Scientist: The target is a bacterial Fe-S metabolism associated domain-containing protein: MTFDEKIKEYKEHIEVLKDIDKLEVYQWLIGLGKKLTDDSLSETKHTEDNRVSRCQFDLFVDKEDNKFKAWSNAMIAAGYAYILVDIFNSMTEEEFMNTTVEDFKKMKLDEMLTMNRQTGFYQMIEMMLNKS

The starting nanobody, numbered sequentially, is: QVQLQESGGGLVQAGGSLRLSCAVSGSTSGIIETGWYRQAPGKQREFVASIVFNGYTSYRDSVKGRFTISRDNAKNTVYLQMNSLKPEDTAVYYCNAEVLSPVKGEPPPDYWGQGTQVTVSS

Backbone model:
């Protein structure tokens, strides 16, 4: 699945769930958080250099074996981390080099999150863009 | 809108136990996540524990195995059972709730209680 296809599917899924029941988006995020734990960032990489420091929970992100991986102690944070890991791992090198934080803001993948969680969400994007 | 009222803080000796309560009132049907945070003098507020609307719980590593968060839906109250307390657990403990906004397109707001002091003496 391409980067553009993943973005489109995430956006459509969020909109559909919000129309059914506002809590369904959060139930879905929790489910994605469980998927993150199936292949999460190794504990040895849970370091301060890898910490998303503006996240109110523990959230770490790094590359292992040329793939982004993350870990969080909180299920909703793990959910949005899974979305970012999945998207970034689908990007070609050209897409990675040409995509900015501002492009991610226009995608509006964070509309369901509180303001505090949006801060951590975008810090994680900045960190991942800088780790290539 | 919701209102949060913490209780159950106090002075306890190291190794002791306390149970904090967070009574939640108002429009409680839209609560996404309720949690406990703490702040010691001169330090930043830090996450302690949370419980999501569907029952999943999360803990700060330093309290895992010692603290237990739970919820009583009949009483609209969230509890933090704190066992094996240490002097480093001394802080003001705050309850927080993230709640769905009734206004379409607005991000969910969060609400804070006034805090309850926990002091653990050596």

Colleague: Every structure and binding outcome here is a prediction, with no experimental measurement behind it.

Scientist: The first trial pairs V52->W in the binder's CDR2 with S101->T in CDR3. V52 grazes target I30, and the backbone of S101 hydrogen-bonds to target K22. What happens?

Colleague: The pair is predicted to impair binding severely. No reliable pose emerges, so contacts cannot explain it. Tryptophan may be too bulky, but either substitution could be responsible.

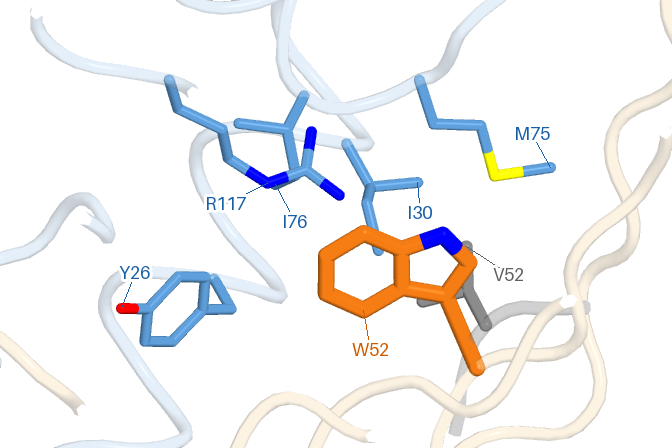
V52->W with target Y26, I30, M75, I76 and R117; old side chains are gray, new ones orange and target residues blue. These views use one predicted model apiece and draw its polar contacts as dashes; the description keeps to bonds found in a majority of the models.

Scientist: What about S29->L in CDR1 with E106->L in CDR3? Neither original residue keeps contact with the target.

Colleague: That is predicted to improve binding, and it becomes the working design. L29 only brushes target K22 and L106 makes no lasting contact, so the reason is unclear.

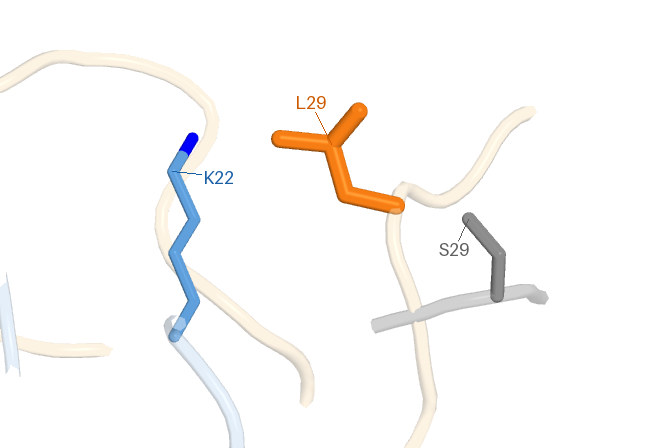
S29->L with target K22, the old binder overlaid on the new pose.

Scientist: Next come V52->Y and Y56->D in CDR2. V52 rests against target I30, while Y56 lies against target I30, K34 and M75 and hydrogen-bonds to K34.

Colleague: This version is more likely to bind, by the model, and both substitutions are kept. Y52 covers target I30, M75 and I76 and hydrogen-bonds to the M75 backbone. D56 forms a salt bridge with target K34. In the framework, F47 gains a backbone hydrogen bond to target Q56, while Y37 loses its bond to that residue. Fuller hydrophobic packing and charge pairing may both contribute.

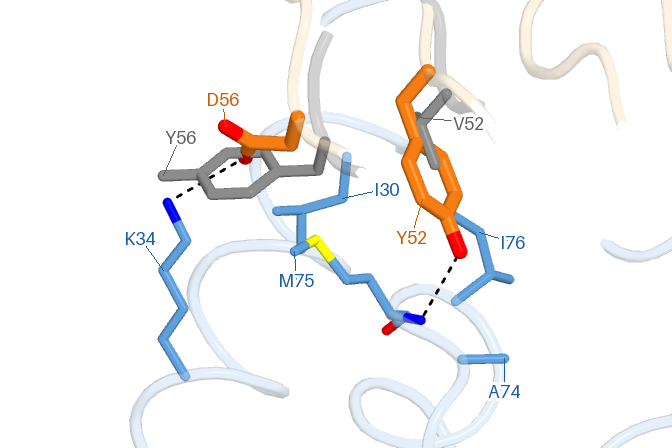
V52->Y and Y56->D with target I30, K34, M75 and I76.

Scientist: And P108->N? That CDR3 proline sits against target M112, L113 and T114.

Colleague: It is predicted to impair binding greatly. N108 hydrogen-bonds to target Y26 and the M112 backbone, but the proline's packing is gone, as is binder F47's bond to target Q56. Polar bonds seem a poor substitute for nonpolar contact here.

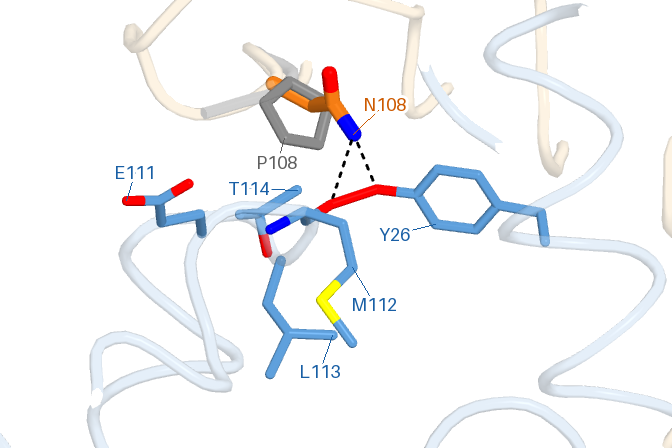
P108->N with target Y26, M112, L113 and T114.

Scientist: Take S58->Y in CDR2 with P107->G in CDR3. The serine hydrogen-bonds to the backbone of target N73, and the proline touches target M115.

Colleague: The result is far less likely to bind, by the model. Y58 leans on target M75 without the N73 bond, and G107 only skims target E111 and L113. The missing bond or a floppier loop could be the cost.

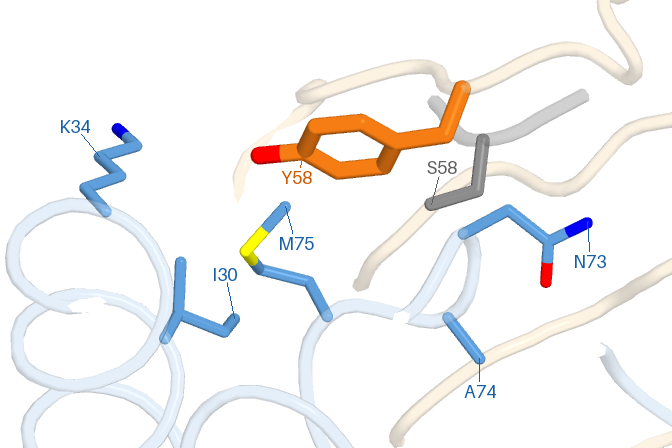
S58->Y with target N73, A74 and M75.

Scientist: How about I32->W in CDR1 and F53->Q in CDR2? I32 contacts target Y26, and F53 lies along the target helix at L23, Y26 and Q27.

Colleague: Together they are predicted to impair binding badly, and no trustworthy pose remains. I can only suspect crowding by tryptophan or the loss of phenylalanine's hydrophobic face.

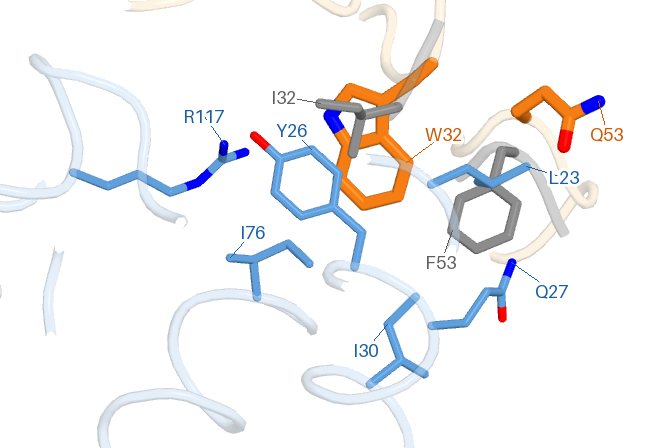
I32->W and F53->Q with target L23, Y26 and Q27.

Scientist: Staying in CDR2, what of N54->H and T57->G? N54 hydrogen-bonds to target Q27, and T57 hardly reaches target M75.

Colleague: By the model, that design is much less likely to bind. H54 makes only glancing contacts, without the Q27 bond, and binder D56 loses its salt bridge to target K34. Histidine may fit poorly, or glycine may loosen the loop.

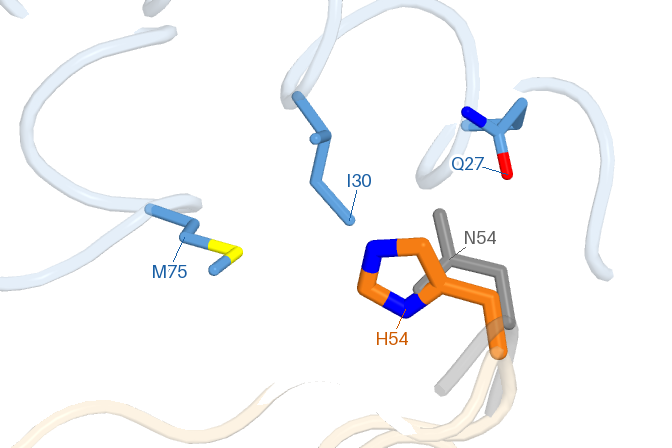
N54->H with target Q27, I30 and M75.

Scientist: Suppose it is N54->S instead, along with S101->Y, where the serine now just grazes target K22.

Colleague: This too is predicted to impair binding sharply. S54 makes no bond to target Q27, and Y101 finds no stable partner. Both replacements of N54 lose that bond, suggesting asparagine's amide matters, though neither comes alone.

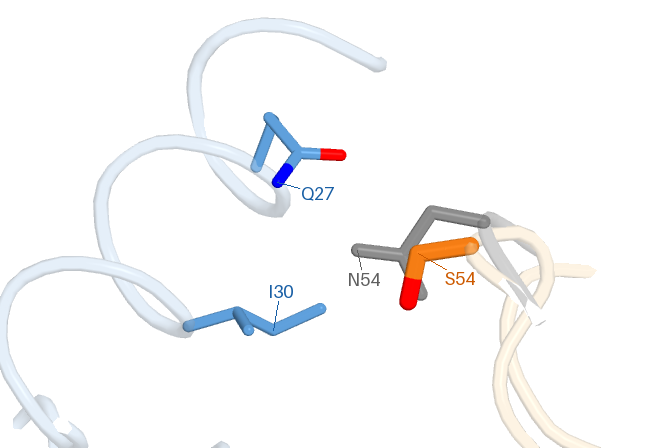
N54->S with target Q27 and I30.

Scientist: Now Y52->T with D56->Y. Y52 spans target I30, M75 and I76 and bonds to the M75 backbone, while D56 pairs with target K34.

Colleague: That combination is less likely to bind, by the model. T52 reaches only target I30, and Y56 offers target K34 a hydrogen bond in place of the salt bridge. Reduced packing and lost charge pairing are both plausible causes.

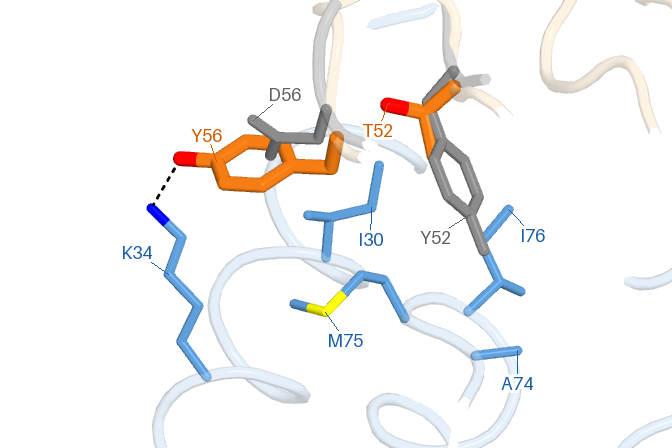
Y52->T and D56->Y with target I30, K34, M75 and I76.

Scientist: What does L29->S do alone? The leucine has only that faint contact with target K22.

Colleague: The reversion is predicted to improve binding and enters the working design. S29 has no persistent contact, and binder P107 slips off target M115, so the interface offers no explanation. It does hint that the earlier gain comes from E106->L.

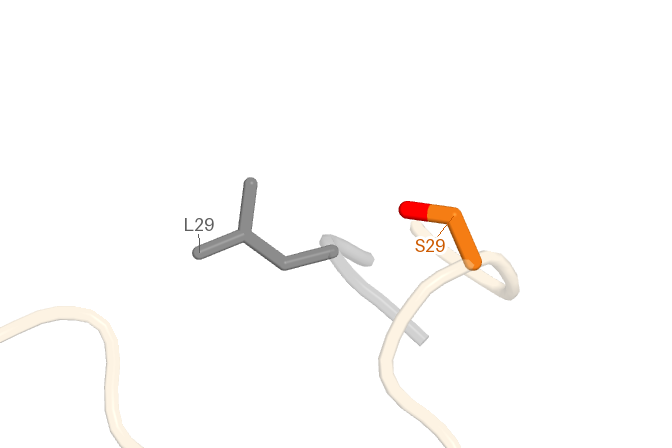
L29->S, the old binder overlaid on the new pose, with no target residue near enough to draw.

Scientist: Then S101->A and P108->I? S101 has a backbone bond to target K22, and P108 lies against target M112, L113 and T114.

Colleague: Predicted binding is essentially unchanged, so the working design stays. A101 loses the bond, but I108 keeps the proline's partners. Compared with asparagine, this suggests that nonpolar packing matters more at 108 than proline's ring does.

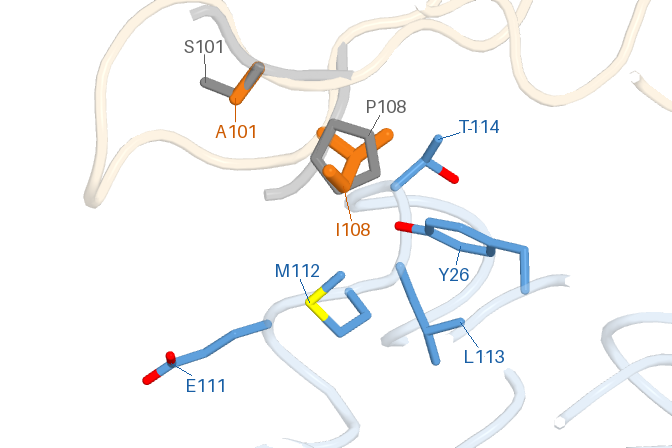
P108->I and S101->A, with target M112, L113 and T114 drawn.

Scientist: Consider Y52->F and S58->D. The original residues hydrogen-bond to the target backbone, at M75 and N73 respectively.

Colleague: The model makes this far less likely to bind. F52 retains the packing but lacks the hydroxyl for the bond. D58 trades target N73 for contact with A74 and a bond to the M75 backbone. Either lost bond could matter, as could the cost of shielding a charge from water.

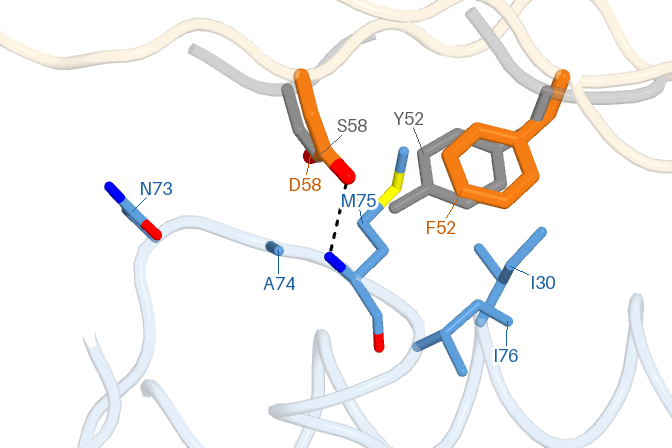
Y52->F and S58->D with target I30, N73, A74, M75 and I76.

Scientist: What about E98->W with P108->Y in CDR3? E98 touches target T114 and forms a salt bridge with target R117, and P108 covers target M112 through T114.

Colleague: The design is about as likely to bind as before, by the model, and is not adopted. W98 spreads over target Y26, I76, L113, T114 and R117, while Y108 meets target Y26 and M112. Broader aromatic packing may offset the lost salt bridge.

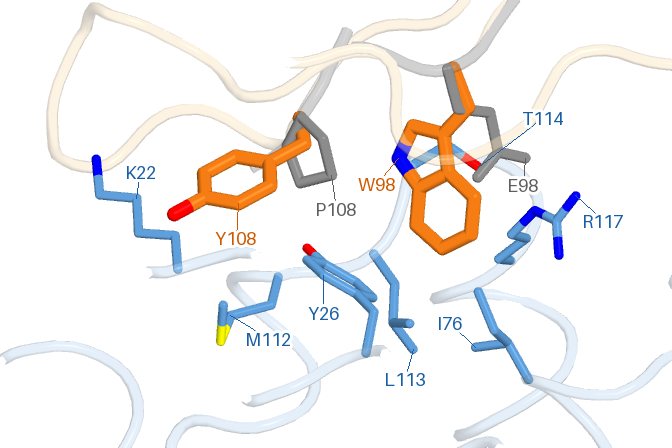
E98->W and P108->Y with target Y26, I76, M112, L113, T114 and R117.

Scientist: And D110->E, where the CDR3 aspartate scarcely meets target T114?

Colleague: It is predicted to leave binding about the same, so D110 stays. The longer glutamate settles against target T114 and hydrogen-bonds to target N116, but such a bond may do little more than replace one with water.

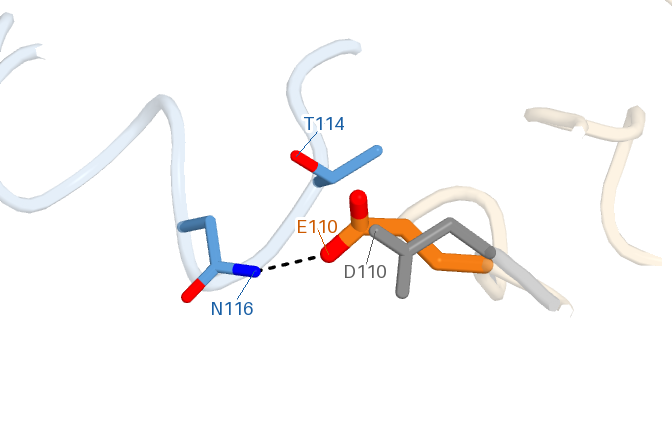
D110->E with target T114 and N116.

Scientist: Next is D56->Y with L100->A. D56 has its salt bridge to target K34, and L100 in CDR3 nestles against target K22, L23 and Y26.

Colleague: Those are predicted to impair binding. Y56 contacts target I30, K34 and M75 but cannot pair charges. A100 keeps only target K22, and binder S101 loses its backbone bond there. Both substitutions give something up, so the cause may be shared.

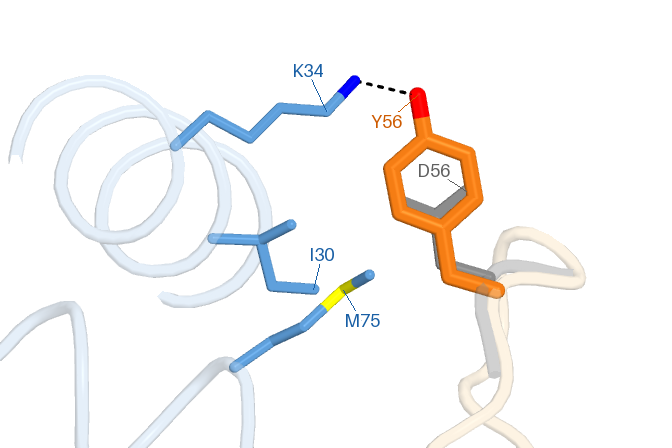
D56->Y with target I30, K34 and M75.

Scientist: How do Y52->L and S58->D fare, replacing the residues bonded to the backbone of target M75 and N73?

Colleague: They leave the nanobody much less likely to bind, by the model. L52 touches target I30 and I76 but loses M75. D58 again bonds to target M75 instead of N73, and binder D56's salt bridge breaks. CDR2 seems to need its polar groups precisely placed.

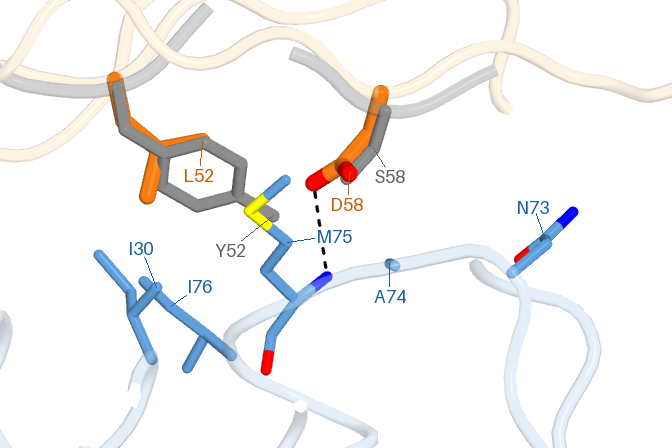
Y52->L and S58->D with target I30, N73, A74, M75 and I76.

Scientist: And Y52->E with S58->G, at those same bonded positions?

Colleague: That is predicted to impair binding heavily. The pose shifts, with E52 forming a salt bridge to target R117 and G58 only brushing target Q56 and F57. Binder F47 loses its contact with target F57. The new charge pair apparently cannot make up for the original anchoring.

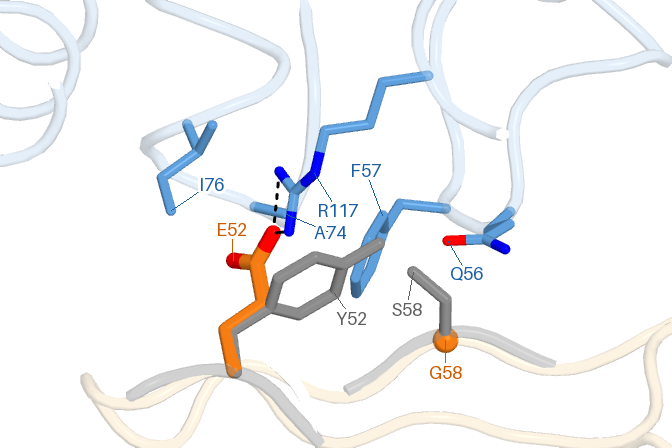
Y52->E and S58->G with target Q56, F57, I76 and R117, the old binder overlaid on the new pose.

Scientist: Which design is best overall?

Colleague: The one carrying V52->Y, Y56->D and E106->L. It has a confidently modelled interface and is far more likely to bind than the start, by the model: QVQLQESGGGLVQAGGSLRLSCAVSGSTSGIIETGWYRQAPGKQREFVASIYFNGDTSYRDSVKGRFTISRDNAKNTVYLQMNSLKPEDTAVYYCNAEVLSPVKGLPPPDYWGQGTQVTVSS

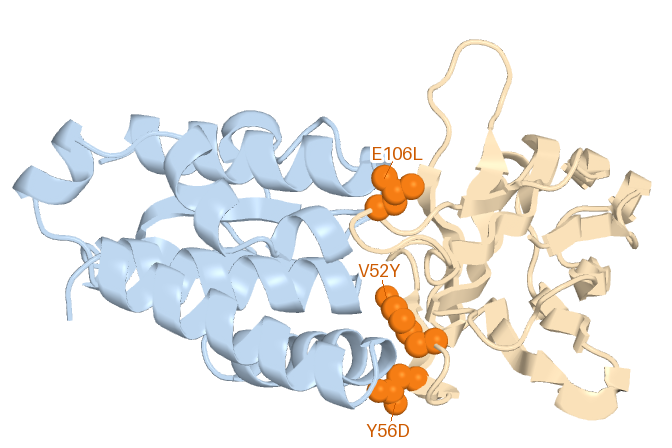
The final complex, target pale blue and binder pale orange, with side chains that differ from the start as orange spheres.

Scientist: So what does this target want from a binder?

Colleague: The predictions favor a CDR2 that combines packing with well-placed polar groups: tyrosine at 52 for target I30, M75 and I76, asparagine at 54 for target Q27, aspartate at 56 for target K34, and serine at 58 for the target N73 backbone. Hydrophobic binder residues I32, F53 and L100 cover the target helix around Y26. Most of this evidence comes from paired substitutions, so individual roles remain inferred.

Binder E33 and E98 pair with target R117, while framework Y37 and F47 rest on the target loop at Q56 and F57. Position 108 suits a largely nonpolar side chain, and there appears to be latitude at 98 and 110. Serine at 29 and leucine at 106 are favored for reasons the contacts do not reveal.

The predictions argue against asparagine at 108, against stripping hydrophobic bulk from 53 or 100, and against giving up CDR2's bonds to target Q27, N73 and M75, even when new contacts appear in exchange.